# Mutating a minibinder against a bacterial CoA-binding protein

Target, a bacterial CoA-binding protein: MVVNKTMKIKKERVAVIGASNKPQRYSYKAIEALVRNGHEAIPFNPALKEVLGINVTNKIEDITGAIDTVTLYVGPDRIAAMAESIAALKPKRIIANPGAESEVMRQTAEKNGIEYIEACTLVMLSTGQF

Starting binder: GKLSELEMVLGFKLDDFAGDILKEVKKVKFDKKKVEKIIKKYAKEIVDDIMKNYESKLSKKELYKLQYKEVKKWVMKQLQ

Computed backbone of the complex, before any changes:
């Protein structure tokens, strides 16, 4: 059987935990870069309505559909409190950006078969490592 | 450990401003009056931002009291 070689470059649905509407914040820059690189950014923040023309999700259970990557831009206390909810999204991987590293998240991800990476999402995007 | 919706809002916004707060606090960390002024300034700025983006059952004054406590707690932890 001949497989059609028109398979598209894989685009990801990426949950951005800790979205910000401040352009100087790395989560803002990450959303911008994700979209520029052809990914679907799904911003999450319980106290933000919109960023870069994208509606922000305010409750984690309202994130619907398959999530390929979760990228974390909040402090470890918030991440620890959300670790089970983040794992429930069943992403293929979780990226903990600088300042978002969490042992609780690492252990929760490993228990659920989710890859946990401590890295800068912007660097991964710019170097082709994303 | 689950946090209430309000606690999540206060925490996410603190995290969003944390770098700016720490930068200012480090400049004056041995002057308790100046540190307190910075805490009050950012608690007010954060509440103003929350009220643009989140429908709270609490008044602006009530939100300020809660956010001030969270900012102060966090700042004091950073200065230890």
């Amino acid at each position: 059987m001949v497989v059609n070689k028109t398979m598209k470059i894989k685009k990801e649905r990426v949950a951005v935990i800790g979205a910000s509407n401040k352009p100087q914040r790395y989560s803002y820059k990450a959303i911008e870069a994700l979209v520029r690189n052809g990914h679907e950014a799904i911003p999450f923040n319980p106290a933000l309505k919109e960023v870069l023309g994208i509606n922000v999700t305010n409750k984690i259970e309202d994130i619907t559909g398959a999530i390929d990557t979760v990228t974390l831009y909040v402090g470890p206390d918030r991440i620890a409190a959300m670790a089970e909810s983040i794992a429930a999204l069943k992403p293929k991987r979780i990226i903990a950006n600088p300042g978002a590293e969490s042992e609780v998240m690492r252990q929760t991800a490993e228990k659920n078969g989710i890859e946990y990476i401590e890295a800068c999402t912007l660097v991964m995007l710019s170097t082709g490592q994303f | 450990g689950k946090l209430s919706e309000l606690e999540m809002v206060l925490g996410f916004k603190l995290d969003d401003f944390a770098g700016d707060i720490l930068k200012e606090v480090k400049k004056v960390k041995f002057d308790k009056k100046k540190v307190e002024k910075i805490i009050k300034k950012y608690a007010k700025e954060i509440v103003d931002d929350i009220m643009k983006n989140y429908e709270s059952k609490l008044s602006k004054k009530e939100l300020y009291k809660l956010q001030y406590k969270e900012v102060k707690k966090w700042v004091m932890k950073q200065l230890q």

All structures and changes in binding described here came from computation, not from measurement.

## G11Y and N53V

It seemed from the prediction that G11Y with N53V was highly unfavorable to binding relative to the reference, the best design so far, which here was the starting binder. G11, in the binder's first helix, had only grazed target R78, while N53, in the second, had rested against target A47 and L48. The variant had no reliable bound model. Tyrosine may have crowded the interface, but neither mutation was isolated.

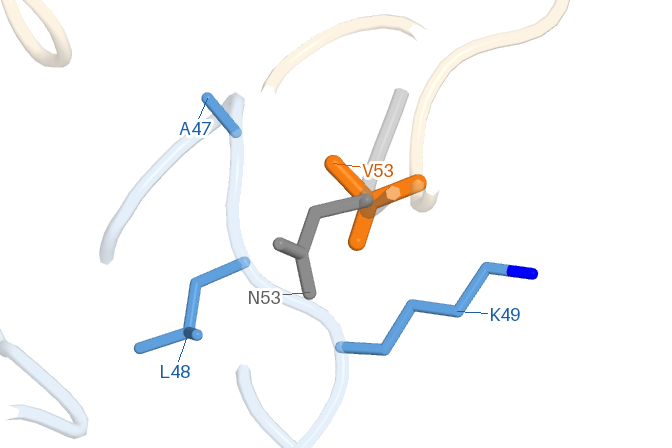
N53V near target A47, L48 and K49, with the old side chain gray, the new one orange and target residues blue. Dashes in these pictures mark polar contacts in a single prediction; only those that persist from model to model count as bonds in the text.

## E5R and F17I

In the computational screen, E5R with F17I was predicted to leave binding essentially unchanged, so neither was kept. E5 had lacked a steady partner, whereas R5 hydrogen-bonded to the backbone of target N58. F17 had packed against target K22, but I17 only brushed K22 and R25. Binder K13 also lost its hydrogen bond to the target A47 backbone. These gains and losses may have cancelled.

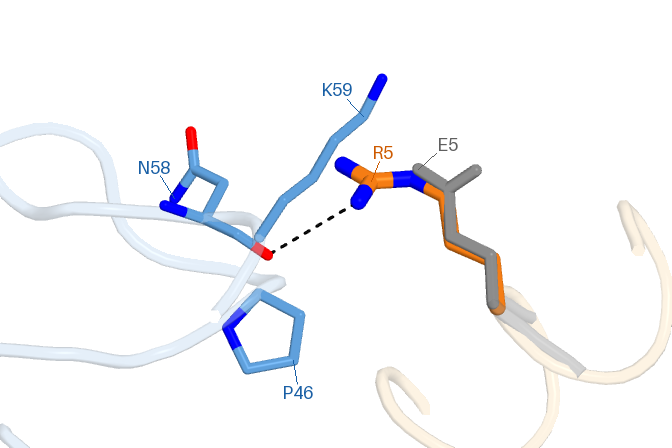
E5R near target P46, N58 and K59.

## F12V and K52P

F12V with K52P was expected to make the binder less potent than the reference. F12, on the first helix, had filled a largely hydrophobic pocket lined by target I17, G18, F44, N45, P46, V74, R78 and M82. The smaller valine reached only P46 and V74, probably leaving the pocket underfilled. Proline lost the faint contact of K52 with target K49 and could also have strained the second helix.

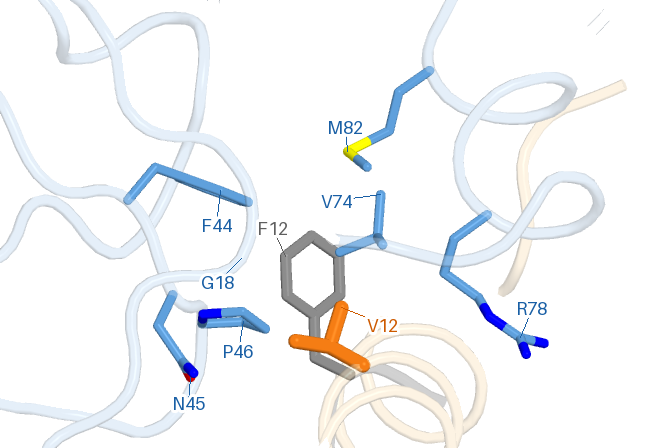
F12V among target F44, P46, V74 and M82.

## M8K and F12E

Placed in the reference, M8K and F12E appeared highly unfavorable to predicted binding. M8 had lain against target M82, beside the pocket holding F12, and no dependable complex emerged once both were replaced. Burying charges on this nonpolar surface would plausibly cost hydration with little in return.

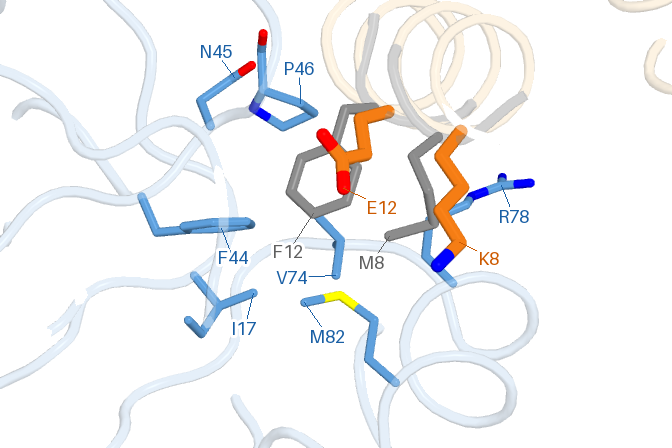
F12E and M8K laid onto the earlier design's pose, near target F44, P46, V74 and M82.

## D15E

D15E was predicted to weaken binding greatly. On the first helix, D15 had packed against target V74, hydrogen-bonded to the G75 backbone and formed a salt bridge with R78. Glutamate kept the G75 bond and gained a backbone hydrogen bond with target R25, but lost the V74 and R78 contacts. Binder D16 also lost its salt bridge to target K22. One extra methylene apparently misplaced the same charge.

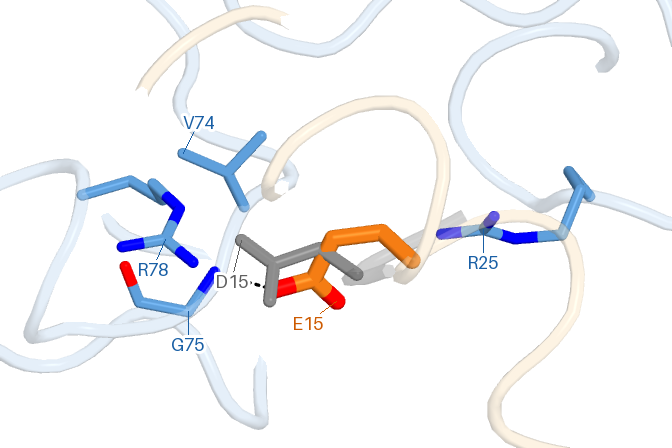
D15E near target R25, V74, G75 and R78.

## D16A and N53V

By the prediction, D16A with N53V might render the binder far less potent. D16 had hydrogen-bonded to target S20, paired with K22 and bonded through its backbone to R25. Alanine could not supply those side-chain interactions, and the binding mode became uncertain. N53V again altered the contact with target A47 and L48, so the blame could not be divided.

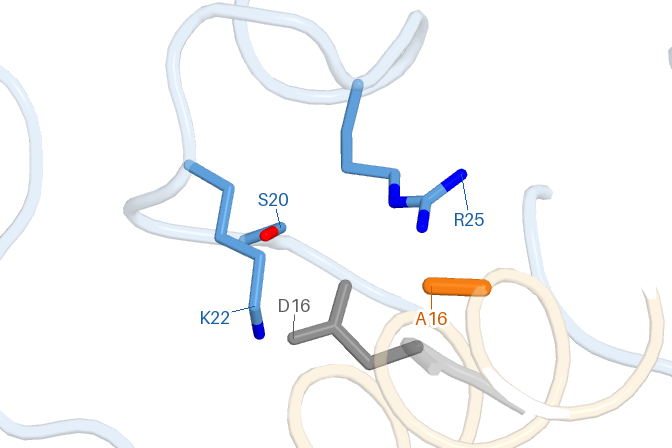
D16A laid onto the earlier design's pose, near target S20, K22 and R25.

## E5Q and G11E

Modelling suggested that E5Q with G11E was very unfavorable to binding. E5 had no stable target contact, G11 barely met target R78, and the variant could not be placed with confidence. Both substitutions at position 11 had now accompanied large losses, hinting at little room for a side chain, although neither was tested alone.

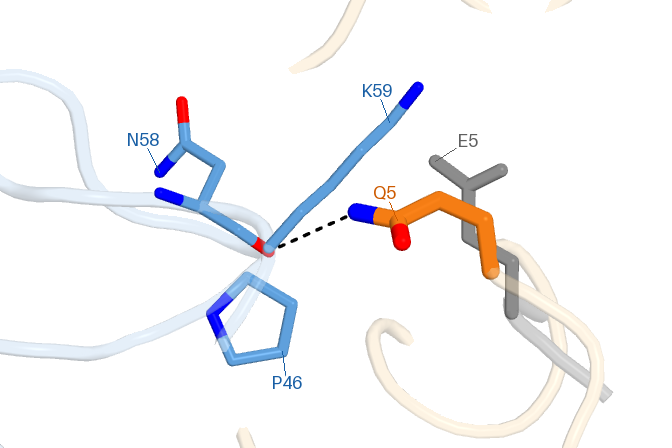
E5Q near target P46, N58 and K59.

## D15V

The screen predicted much weaker binding for D15V, with no trustworthy bound structure. Valine could in principle pack against target V74, but it had no carboxylate to replace the bonds from D15 to target G75 and R78.

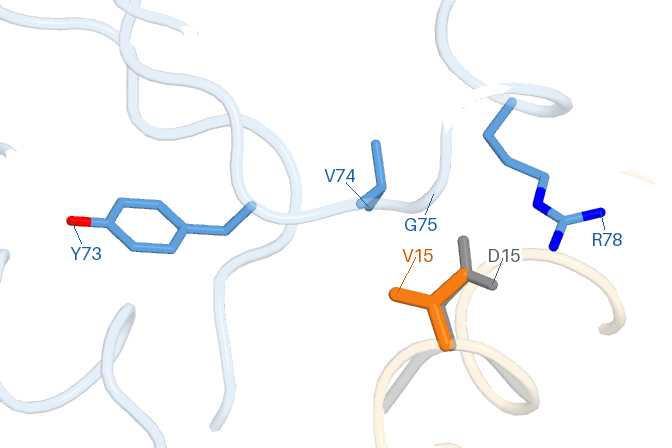
D15V laid onto the earlier design's pose, near target V74, G75 and R78.

## D15K

D15K was expected to leave the binder far less potent, and its placement was again unresolved. A long, positive side chain replaced the short acid beside target R78, probably turning attraction into repulsion.

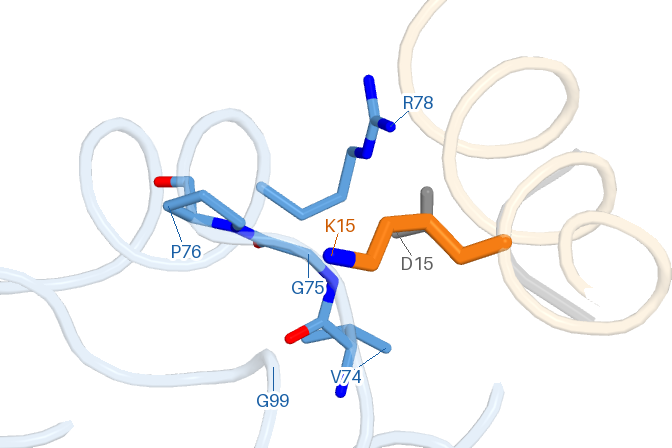
D15K laid onto the earlier design's pose, near target V74, G75 and R78.

## F12Y and F17Y

Together, F12Y and F17Y seemed favorable to predicted binding, and this variant became the reference. Y12 touched the same pocket residues as F12, and Y17 still lay against target K22. Elsewhere, binder M8 gained packing on target P46 and binder D49 formed a salt bridge with K22. Binder K13, however, lost its bond to the target A47 backbone and sat near the like-charged K22. The new contacts may have outweighed these costs, but neither tyrosine could be credited separately.

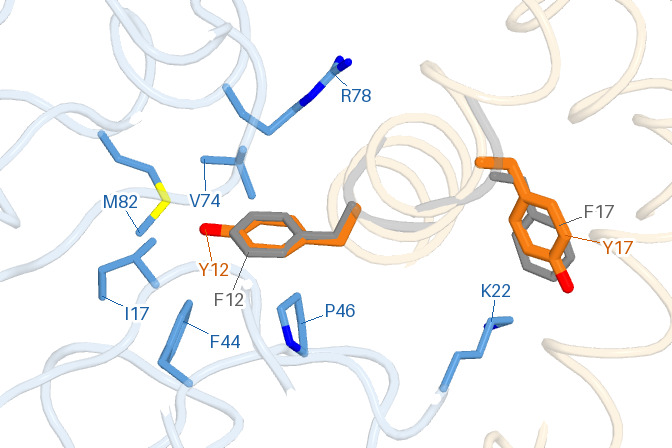
F12Y and F17Y near target K22, F44, P46, V74 and M82.

## D15S and K77Q

D15S with K77Q was computed to weaken binding sharply, and no convincing complex was found. In the reference, binder D15 had paired with target R78, and binder K77, on the third helix, with target D77. Both replacements were polar but neutral, so neither could preserve its salt bridge.

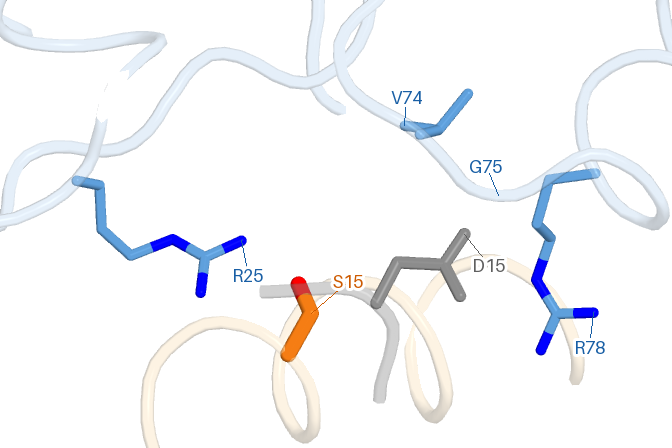
D15S near target R25, V74, G75 and R78.

## K77F

K77F alone was expected to make the binder much less potent. Phenylalanine offered no charge to pair with target D77, and the model had no well-defined binding mode. Like K77Q, it removed the positive charge, suggesting that this salt bridge mattered.

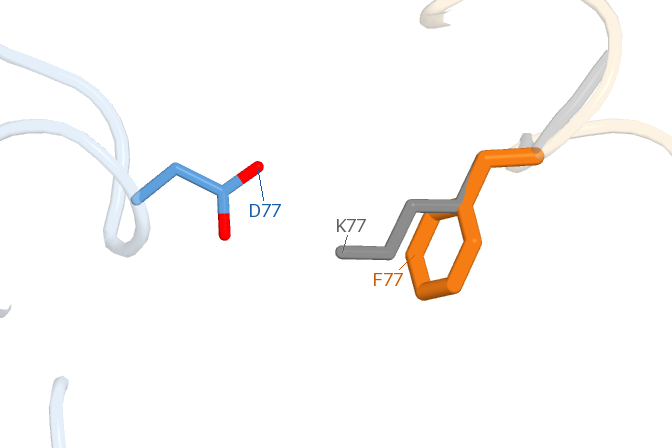
K77F laid onto the earlier design's pose, near target D77.

## Y12F and N53E

In the reference, Y12F with N53E appeared favorable to modelled binding, and both were carried forward alongside Y17. The restored F12 kept the same pocket contacts. N53 had by then only skimmed target N21, A47 and K49, whereas E53 hydrogen-bonded to the K49 backbone. That bond was a plausible source of the gain, though removing the hydroxyl from the pocket might also have helped.

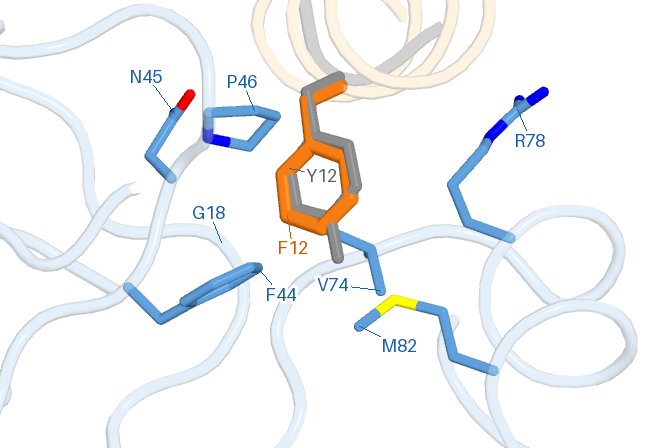
Y12F among target F44, P46, V74 and M82.

## K13M

K13M was predicted to strengthen binding and joined the reference. K13, on the first helix, had packed against target A47 while lying close to the positive K22. Methionine kept the packing without the charge, which probably relieved repulsion. Binder E53 and Y54 gained packing against target K49 and A47, respectively, while binder M8 lost its contact with target P46.

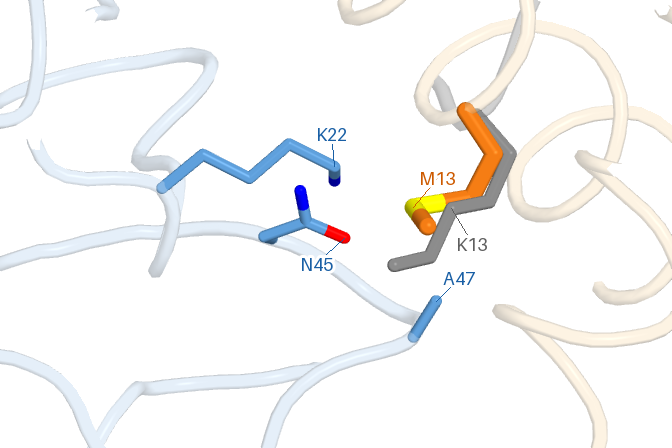
K13M near target K22, N45 and A47.

## F12W

F12W was expected to render the binder far less potent than the reference. Tryptophan touched the same pocket residues, but its neighbors shifted. Despite some new contacts, binder M8 lost target M82, V9 lost target P46, and D15 lost its bond to the target G75 backbone. The larger ring probably displaced the helix, so the pocket seemed to have an upper size limit as well as a lower one.

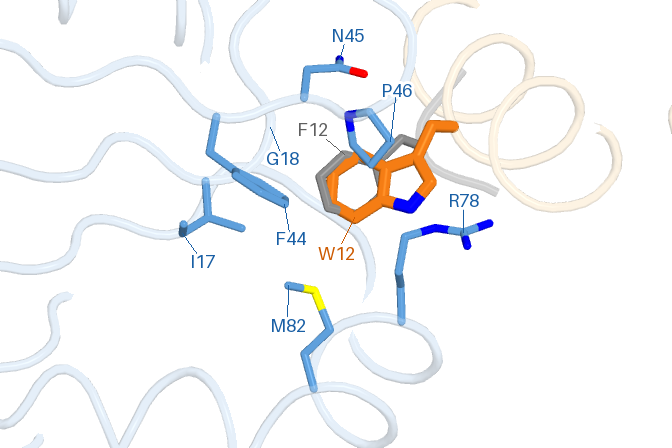
F12W among target I17, F44, P46 and M82.

## D16Y

The prediction made D16Y look highly unfavorable to binding. In the reference, D16 had formed salt bridges with both target K22 and R25. Tyrosine kept the hydrogen bonds to target S20 and R25, added bonds to N21 and packed along this loop, but lost both salt bridges. Binder Y17 also traded packing on K22 for a hydrogen bond. The added contacts apparently could not replace a well-placed charge.

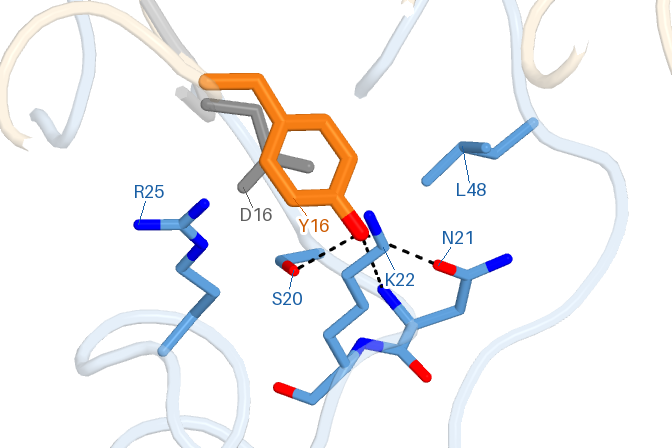
D16Y near target S20, N21, K22 and R25.

## G1Y and V9Y

In the screen, G1Y with V9Y was predicted to weaken binding substantially. Position 1, at the binder's terminus, made no lasting contact before or after. V9 had packed against target P46 and A47, but Y9 kept only P46, and binder E53 lost its packing on target L48 and K49. The bulkier residue at position 9 was the likelier cause, although it was not isolated.

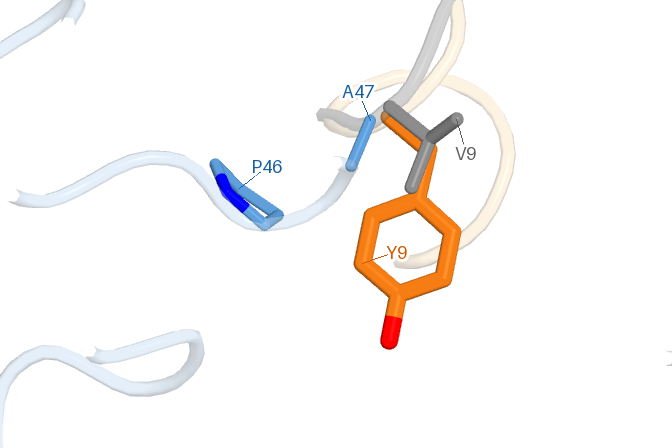
V9Y near target P46 and A47.

## F12Y and D16E

F12Y with D16E was expected to leave the binder much less potent. Y12 kept the pocket contacts except target N45. E16 retained the S20 hydrogen bond and both salt bridges, but packed on target R25 in place of the backbone bond. Binder E53 lost its packing on target K49. These small changes did not readily explain so large a loss. Since Y12 had been tolerated earlier, suspicion fell on the extra length of E16.

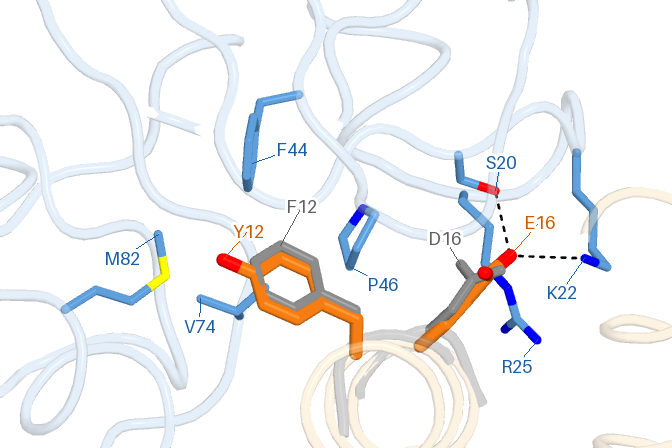
F12Y and D16E near target S20, K22, R25, F44 and V74.

## What the target wants from a binder

The best design carried K13M, F17Y and N53E. Its interface was modelled with confidence, and its predicted binding was far better than that of the starting binder.

Final binder: GKLSELEMVLGFMLDDYAGDILKEVKKVKFDKKKVEKIIKKYAKEIVDDIMKEYESKLSKKELYKLQYKEVKKWVMKQLQ

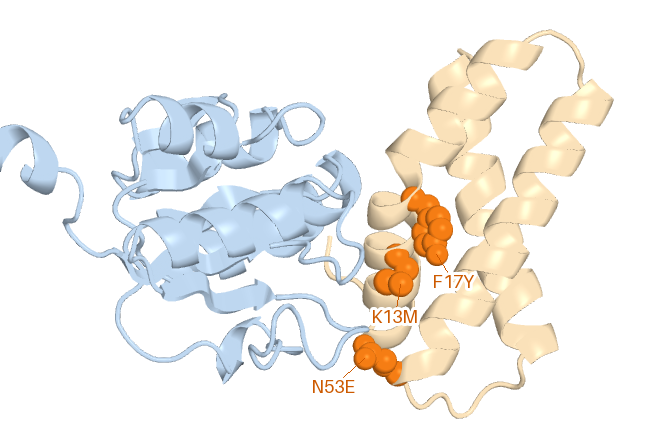
The whole final complex, with the target pale blue, the binder pale orange and side chains that differ from the start as orange spheres.

The predictions favored an interface built on the binder's first helix. F12 filled the pocket around target F44, P46, V74 and M82, flanked by nonpolar M8 and V9. Tyrosine could fit at position 12, but variants with smaller, charged or larger residues there fared worse. Aspartate was preferred at position 15, facing target G75 and R78, and at 16, facing target S20, K22 and R25. Even glutamate accompanied large predicted losses at both.

Around this core, the predictions favored neutral M13 against target A47, Y17 against target K22, E53 at the target K49 backbone, and positive K77 opposite target D77. Binder D20 and D49 supplied further salt bridges to target R25 and K22, though neither was mutated. The changes to avoid were disturbing these charge pairs, placing a positive residue near target K22 or R78 and, less certainly, adding bulk at binder positions 9 and 11.